Engineer: A loop tryptophan, with two methionines on the strand beyond it, marks this site on a copper-binding protein from Burkholderiales.

The target sequence is: MRKIAITALVLASLLPAAANAQTAHAAQGIVKKLNAGAGVVTVEHGPVNSLNWPPMTMGFKVKDKALLARLKEGQKMAFEFVQEGGGYVVTKVK

The starting minibinder, 87 residues long, is: SEKRELRRVIRRILRQRNVPERVRRALRRILRLLDVIEESEEMRRHLRGARYFLELVLRGKVTDRTAAAVLENIYEILVDVKEAESQ

A model of the two together, with the target as the first chain:
């Protein structure tokens, strides 16, 4: 009487990481300051639920110059960002 | 005062044994900045947001990498607000 349990090996470490497998986080807020030269937008944002972040004001990098050119101080925006290196980068503005 | 509350949370984090140097350095920079800022209504909102985030750090709800990155960002914001209010 011998039952062989099928052991599902943990293969998570063997799965190839996608080149762009960064977690996007959604937020909403108001553009408080725009530093076009530095490519930084300061946003007073509401909660970031995916990160359990409270409402606060933070600077975000905007690498896409076409996106940066469309932003204006005082603008309300819904956006997505990723953590990249030592900062946070806007990837999408809705 | 929000400055007093923020100092208290920062000091509690700094007393933890395994605080990475990048996080420790960012916290010390904020502590020094608090000694020279005044609590306008706008500044108080930023200090409150910083304190709420640091309470997450204190409770172990934030990775060290995230804590360091956000705290460095918070420092820059506080400097910007202080400088804007001095003009």
């Amino acid at each position: 009487m011998r039952k062989i349990a099928i052991t599902a090996l943990v293969l998570a470490s063997l799965l190839p990481a996608a080149a762009n497998a960064q977690t996007a986080h959604a937020a909403q807020g108001i553009v408080k300051k725009l530093n076009a030269g530095a490519g930084v937008v300061t946003v007073e944002h509401g909660p970031v639920n995916s990160l359990n972040w409270p409402p606060m004001t933070m600077g975000f990098k905007v690498k896409d110059k076409a996106l940066l050119a469309r932003l204006k101080e005082g603008q309300k925006m819904a956006f997505e960002f990723v953590q990249e290196g030592g900062g946070y980068v806007v990837t999408k503005v809705k | 005062s929000e400055k007093r509350e923020l100092r208290r949370v920062i000091r509690r984090i700094l007393r933890q044994r395994n605080v990475p140097e990048r996080v420790r350095r960012a916290l010390r920079r904020i502590l020094r900045l608090l000694d020279v800022i005044e609590e306008s209504e706008e500044m108080r909102r930023h200090l409150r947001g910083a304190r709420y985030f640091l309470e997450l750090v204190l409770r172990g709800k934030v990775t060290d990498r995230t804590a360091a990155a956000v705290l460095e960002n918070i420092y820059e914001i506080l400097v910007d607000v202080k400088e804007a209010e001095s003009q």

How do they meet?

Analyst: Every structure and outcome here is a prediction, untested by experiment. On binder helix 3, His46 lies against target Thr57, Tyr52 against Pro54, and Phe53 against Trp53, Pro54 and Met56. On helix 4, Ala69 meets target Tyr88, Val70 touches Trp53, Met56 and Tyr88, and Ile77 covers Thr57 and Met58. Binder Asn73 rests on target Met58 and hydrogen-bonds to the Gly59 backbone.

Engineer: What do the binder substitutions Arg45Leu and Ala69Ile together do to the interaction?

Analyst: Nothing notable; it is predicted to hold. Arg45 on helix 3 only grazes target Glu44, whereas Leu45 meets Lys33 and Thr42. Ile69 touches target Tyr88, as alanine does. The binder shifts, gaining contact with target Asn35 while helix 3 loses contacts with Trp53, Pro54 and Thr57. The starting design stays.

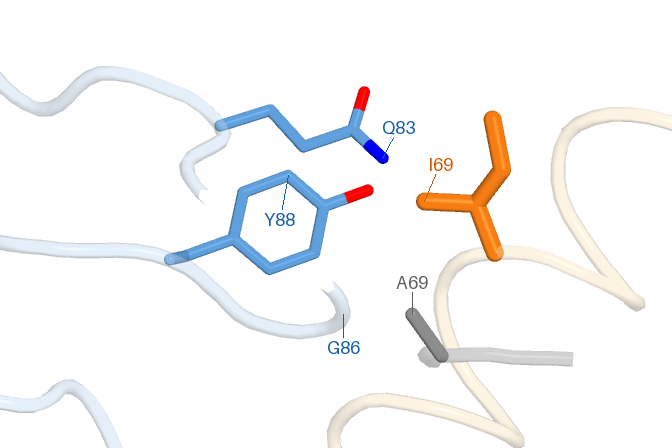
Ala69Ile is shown with the old side chain gray, the new one orange, and target Gln83, Gly86 and Tyr88 blue. Dashes in these pictures mark polar contacts in a single prediction; the text goes by what most predictions agree on, which may be fewer bonds.

Engineer: Assume Arg65Tyr and Asn73Gln are introduced. Is binding predicted to drop?

Analyst: Yes, it is predicted to drop. Originally these helix 4 residues brush target Gln83 and Gly85 and bond to the Gly59 backbone, respectively. The candidate cannot be placed reliably, so its contacts are unknown. Glutamine may be too long for that bond, but either substitution could be responsible.

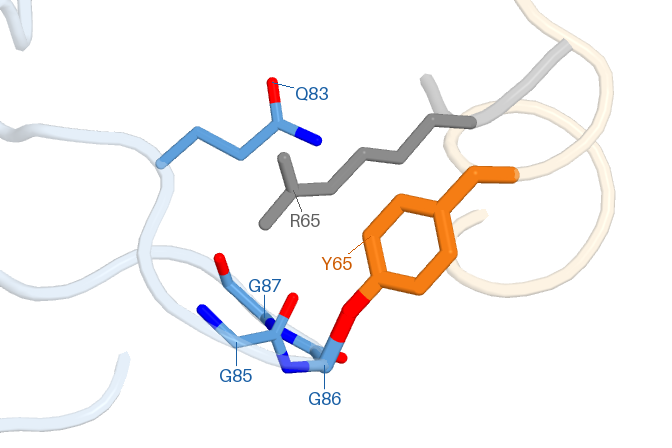
Arg65Tyr is shown with target Gln83, Gly85, Gly86 and Gly87.

Engineer: Does Ile77Trp retain, exceed or fall short of the starting design's binding?

Analyst: It falls short in the prediction. Isoleucine fits against target Thr57 and Met58, while tryptophan leaves no dependable binding arrangement. Its double ring is probably too bulky to lie against that strand.

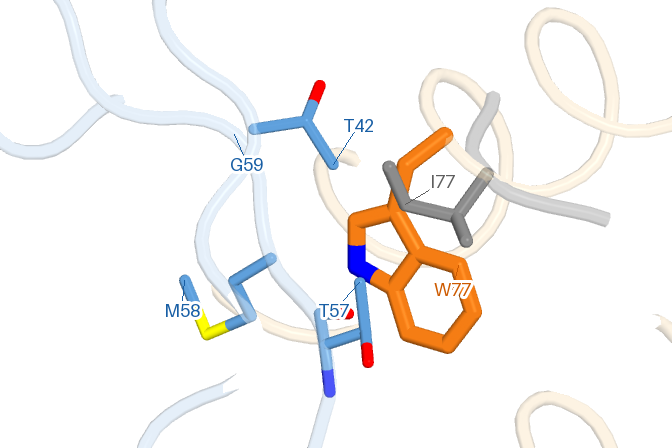
Ile77Trp is shown with target Thr42, Thr57, Met58 and Gly59.

Engineer: Would Ala69Leu outcompete the starting design for the target?

Analyst: Yes, by a wide predicted margin. Alanine reaches only target Tyr88, while leucine also reaches Gln83 and Gly86, apparently filling space beside the ring. Elsewhere, binder Arg45 gains a salt bridge with target Glu44, and His46 a hydrogen bond to target Thr57. Ala69Leu is carried forward.

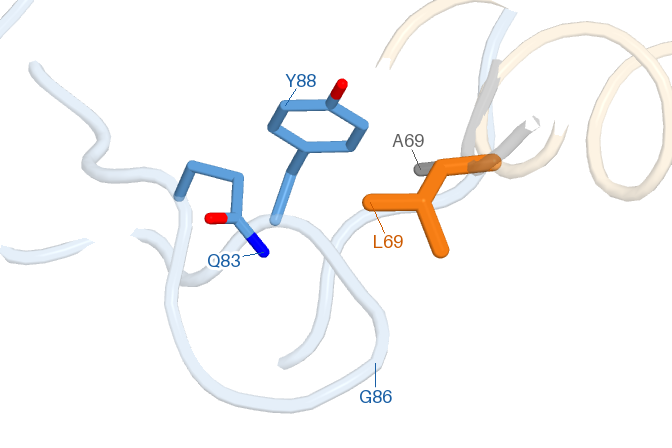
Ala69Leu is shown with target Gln83, Gly86 and Tyr88.

Engineer: Say what adding Asp80Glu does to the interaction.

Analyst: It is predicted to change little. Aspartate on helix 4 forms a salt bridge with target Lys33, while the longer glutamate only skims Lys33 and Thr42. That bridge seems to contribute little, and Asp80 stays.

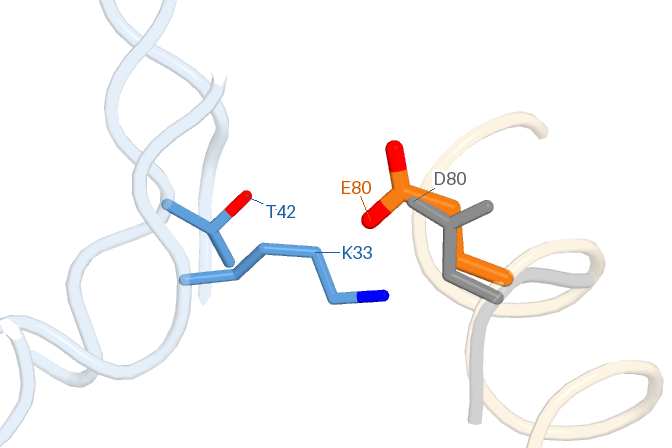
Asp80Glu is shown with target Lys33 and Thr42.

Engineer: Suppose Arg45His and Phe53Trp go in. Is binding expected to drop?

Analyst: Yes, it is expected to drop sharply. Binder residue 45 trades its salt bridge to target Glu44 for contact with Lys33. The enlarged ring at binder position 53 keeps target Met56 but loses Trp53, and the binder sits differently. Crowding is plausible, though neither substitution is isolated.

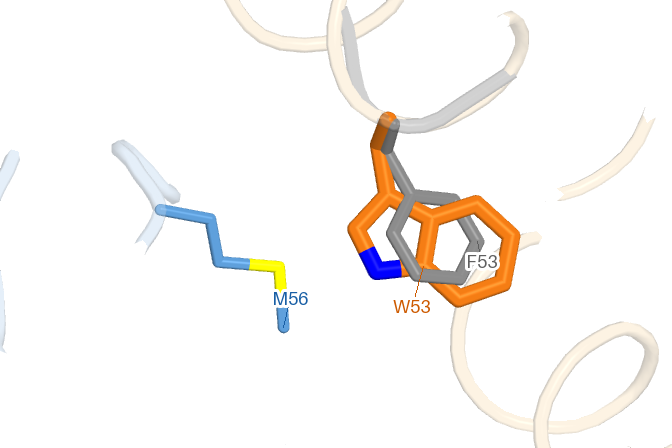
Phe53Trp is shown with target Met56, the old binder laid onto the new pose.

Engineer: How does a candidate with Arg65Ala and Thr66Pro compare with the best design so far?

Analyst: Its predicted binding falls far short. Alanine loses arginine's hydrogen bond to the target's Gly85 backbone, and residue 66 remains marginal to the interface. Binder Phe53 and Val70 leave target Met56, and His46 loses its bond to target Thr57. Proline may disturb helix 4, but the lost arginine could matter as much.

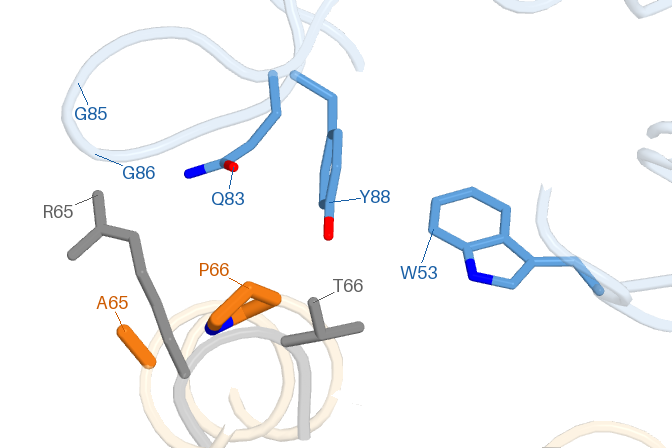
Arg65Ala and Thr66Pro are shown with target Trp53, Gln83, Gly85, Gly86 and Tyr88.

Engineer: Would Ile74Leu outcompete the best design so far?

Analyst: Yes, it is predicted to. Isoleucine at this helix 4 position has no lasting target contact, whereas leucine reaches Met56. Moving the branch outward probably suits that flexible, nonpolar side chain. The gain comes despite losing the bridge from Arg45 to target Glu44. Leu74 is kept alongside Leu69.

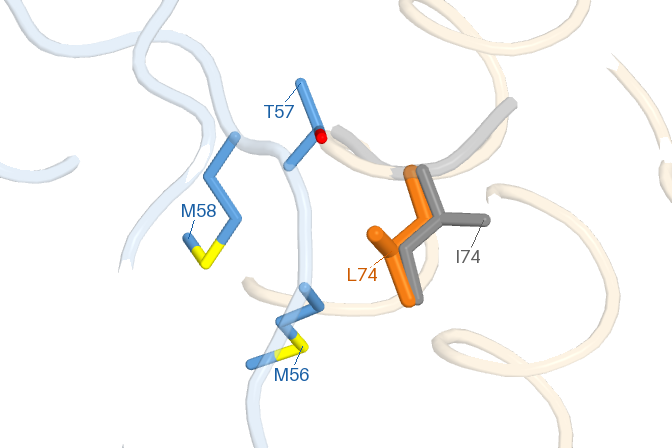
Ile74Leu is shown with target Met56, Thr57 and Met58.

Engineer: What does Val70Pro do to the interaction?

Analyst: It greatly loosens the modelled interaction. Valine nestles among target Trp53, Met56, Met58 and Tyr88; proline keeps only Trp53, with the binder repositioned. Lacking a backbone amide hydrogen, proline probably distorts helix 4 where it meets this hydrophobic patch.

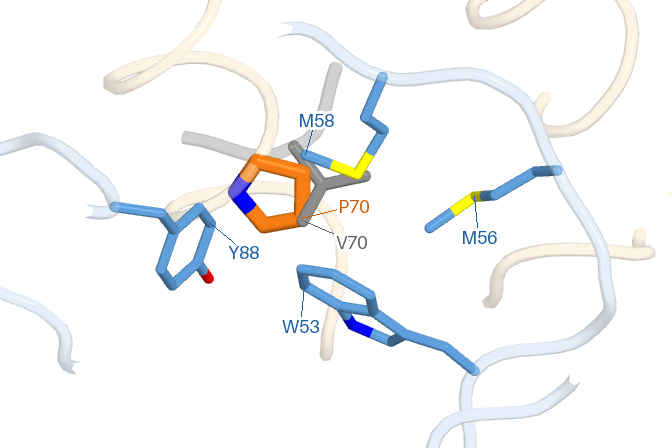
Val70Pro is shown with target Trp53, Met56, Met58 and Tyr88.

Engineer: Assume Asn73Met is introduced. Does predicted binding drop?

Analyst: Yes, predicted binding drops steeply. Asparagine touches target Met58 and bonds to the Gly59 backbone. Methionine instead meets target Lys33, Leu34, Val40 and Thr42 in a different docking arrangement. Its side chain cannot replace the amide's hydrogen bond, which likely helps hold the helix in register.

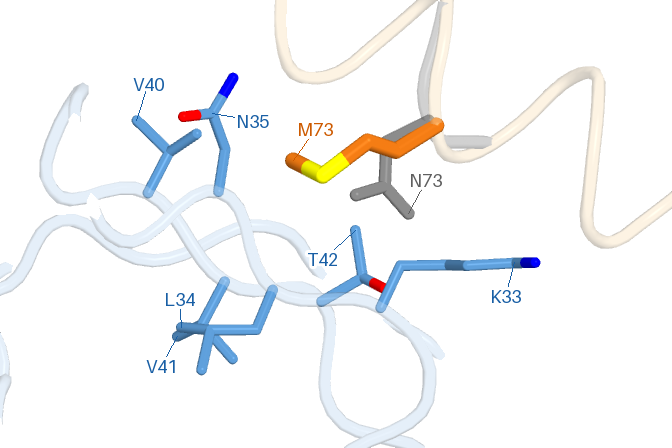
Asn73Met is shown with target Lys33, Leu34, Val40 and Thr42, the old binder laid onto the new pose.

Engineer: Determine whether Leu74Tyr retains, exceeds or falls short of the best design so far.

Analyst: It falls far short in computed binding. Both side chains touch target Met56, and binder Arg45 even regains its bridge to target Glu44, so the contacts don't explain the loss. A large ring with a polar tip may simply fit poorly here.

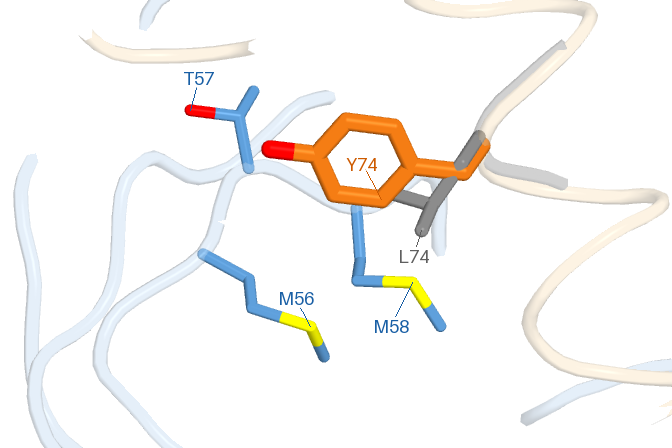
Leu74Tyr is shown with target Met56, Thr57 and Met58.

Engineer: Would a candidate with Leu69Asn and Ile77Ala outcompete the best design so far?

Analyst: No, it is expected to lose badly. Leu69 normally covers target Gln83, Gly86 and Tyr88, and Ile77 covers Thr57 and Met58. With one made polar and the other shortened, no trustworthy placement emerges. Lost hydrophobic packing is a likely cause, though each substitution's share is unknown.

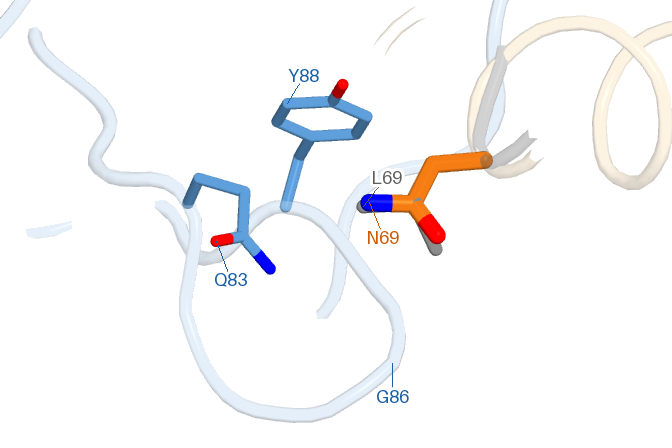
Leu69Asn is shown with target Gln83, Gly86 and Tyr88, the candidate laid onto the earlier design's pose.

Engineer: Say what Phe53Asn with Ile77Val does to the interaction.

Analyst: The pair is predicted to loosen it severely. Phenylalanine spans target Trp53, Pro54 and Met56, while asparagine hardly reaches Thr57. The binder docks differently, with residue 77 moving from target Thr57 and Met58 to Val40 and Gly59. Both substitutions remove nonpolar surface, so either could unseat it.

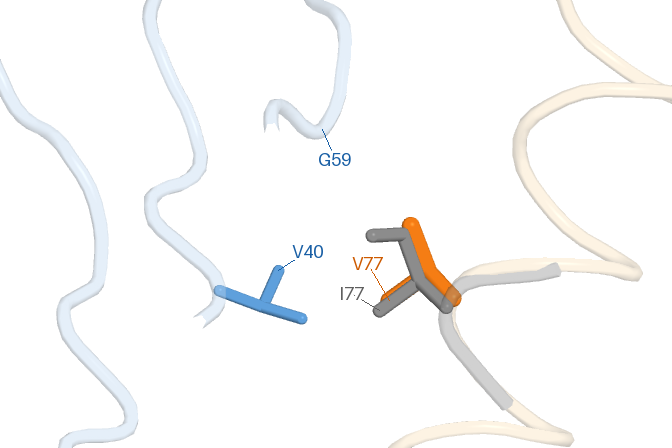
Ile77Val is shown with target Val40 and Gly59, the old binder laid onto the new pose.

Engineer: Suppose His46Ile and Tyr52Ala are introduced. Is binding predicted to drop?

Analyst: No, it's predicted to rise. These helix 3 positions keep their target partners, Thr57 and Pro54. Binder Arg45 regains target Glu44 but nears the positive Lys32, while Val70 loses target Met58 and Leu74 loses Met56. The contacts offer no clear explanation. Isoleucine may suit threonine's methyl group, or tyrosine's bulk may be unhelpful. Both substitutions are carried forward, with neither credited alone.

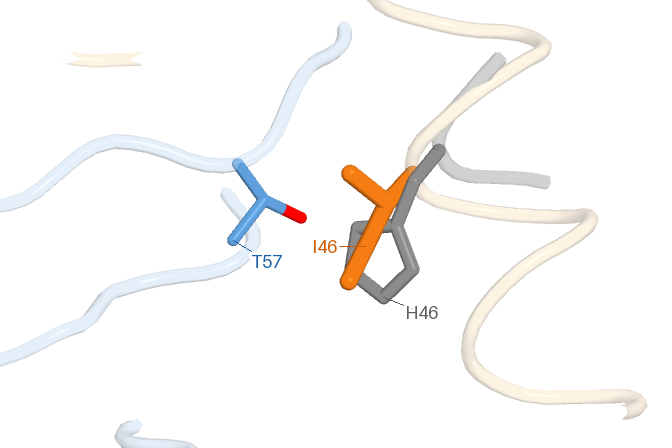
His46Ile is shown with target Thr57.

Engineer: Does Arg45Leu retain, exceed or fall short of that design's binding?

Analyst: It is predicted to retain it. Leucine gives up the salt bridge and scarcely touches target Glu44, but also removes a positive charge near target Lys32. The effects may cancel, or both may be small. Arg45 stays.

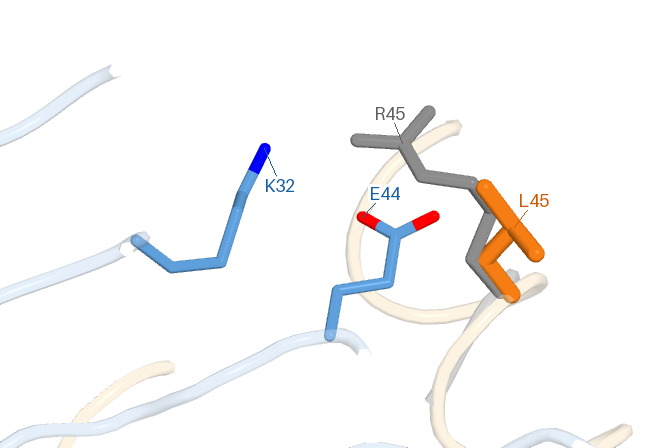
Arg45Leu is shown with target Lys32 and Glu44.

Engineer: Would Glu42Tyr with Leu56Met outcompete the best design so far?

Analyst: Plausibly not; they look evenly matched in the prediction. Both helix 3 positions go from glancing to closer contact, Tyr42 with target Lys32 and the new methionine with target Asn52 and Pro54. Binder Phe53 loses target Trp53, perhaps offsetting any gain. Neither substitution is kept.

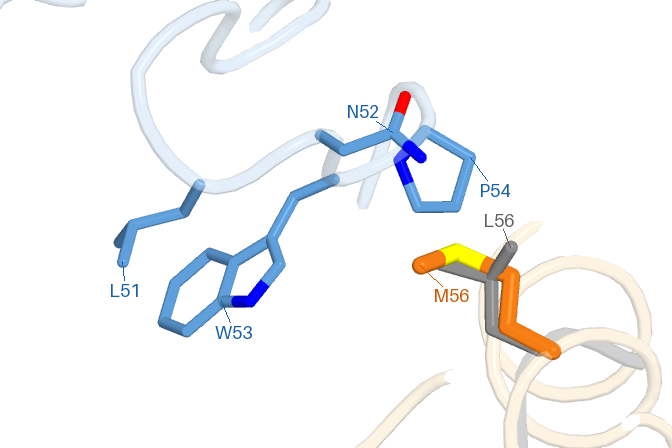
Leu56Met is shown with target Leu51, Asn52, Trp53 and Pro54.

Engineer: What does Leu69Met do to the interaction?

Analyst: Nothing notable; the modelled interaction holds. Methionine reaches target Gln83, Gly86 and Tyr88 just as leucine does, suggesting that either has enough nonpolar reach. Binder Asn73 settles against target Gly59, while Val70 loses target Met56. Leu69 stays.

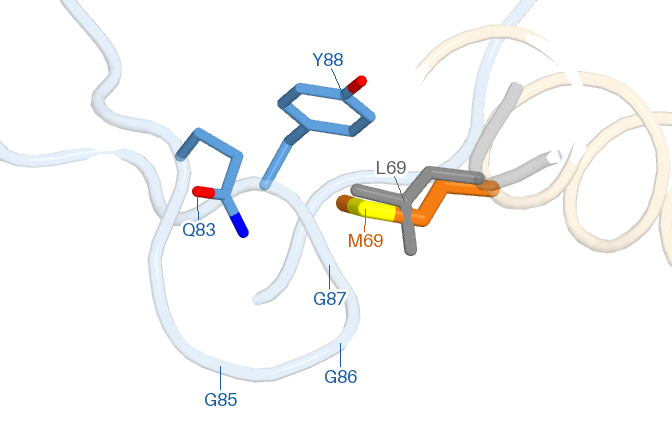
Leu69Met is shown with target Gln83, Gly86 and Tyr88.

Engineer: Assume Glu42Trp goes in. Is binding expected to drop?

Analyst: No, it is expected to stay level. Glutamate only brushes target Lys32, whereas tryptophan lies against Lys32 and Lys33, and binder Arg45 adds packing with target Glu44. Covering flexible lysines apparently earns little, and Glu42 stays.

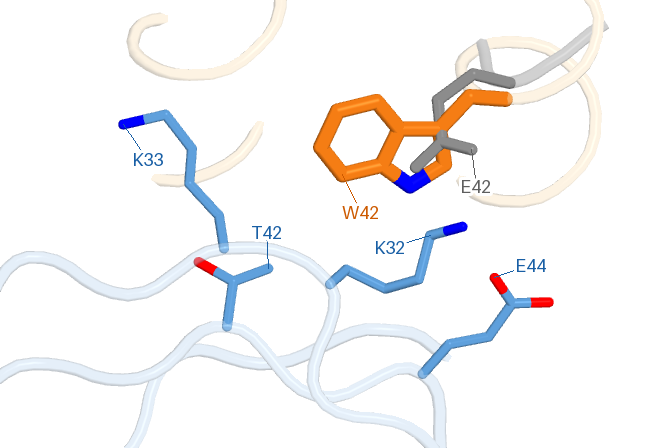
Glu42Trp is shown with target Lys32, Lys33, Thr42 and Glu44.

Engineer: Does Val70Gly with Asp80Glu match, exceed or fall short of the best design so far?

Analyst: Its predicted binding falls far short. Valine's packing against target Trp53, Met56 and Tyr88 gives way to faint contact with Met58 and Tyr88. Glu80 meets target Lys33 more closely than aspartate does and hydrogen-bonds to Thr42. Since Asp80Glu alone is neutral in an earlier design, glycine is the likelier cause, leaving a gap and favoring a helix less.

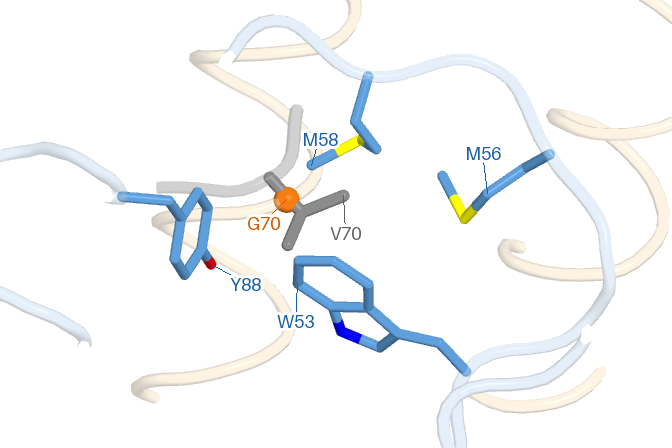
Val70Gly is shown with target Trp53, Met56, Met58 and Tyr88.

Engineer: Which design is best overall?

Analyst: The one carrying His46Ile, Tyr52Ala, Ala69Leu and Ile74Leu. It is predicted to bind far better than the start, with a confidently modelled interface.

Its sequence is: SEKRELRRVIRRILRQRNVPERVRRALRRILRLLDVIEESEEMRRILRGARAFLELVLRGKVTDRTAALVLENLYEILVDVKEAESQ

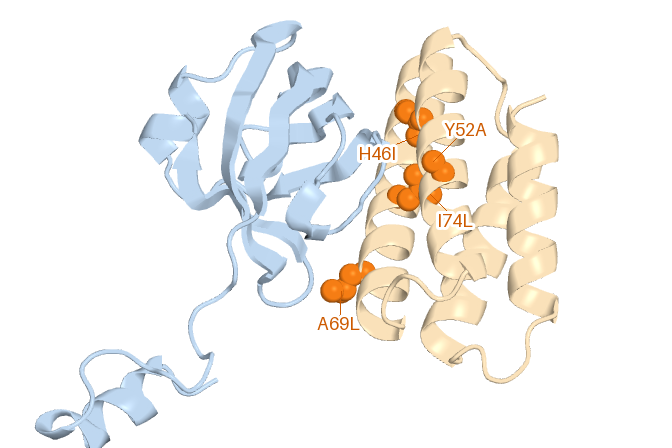
The final complex is shown with the target pale blue, the binder pale orange, and side chains that differ from the start as orange spheres.

Engineer: What does this target want from a binder?

Analyst: The predictions favor closely fitted nonpolar side chains over target Trp53, Met56, Met58 and Tyr88. On helix 4, that means leucine or methionine at 69, valine at 70 and isoleucine at 77, which ends up against target Thr42 and Met58. Leucine is favored at 74, although its direct contact does not persist. On helix 3, Phe53 covers target Trp53, Pro54 and Met56, with Ile46 and Ala52 favored as a pair.

They also favor polar groups that meet the target's backbone: Asn73 at Gly59 and, less certainly, Arg65 at Gly85, where it also bonds to target Gln83. Salt bridges from binder positions 45 and 80 seem dispensable, and extra bulk at 42 brings no predicted gain.

The predictions argue against proline at 70, and probably glycine there, as well as methionine at 73 and large aromatic rings at 74 or 77. On evidence from paired substitutions only, they also discourage replacing Phe53, putting proline at 66, making 69 polar or shrinking 77.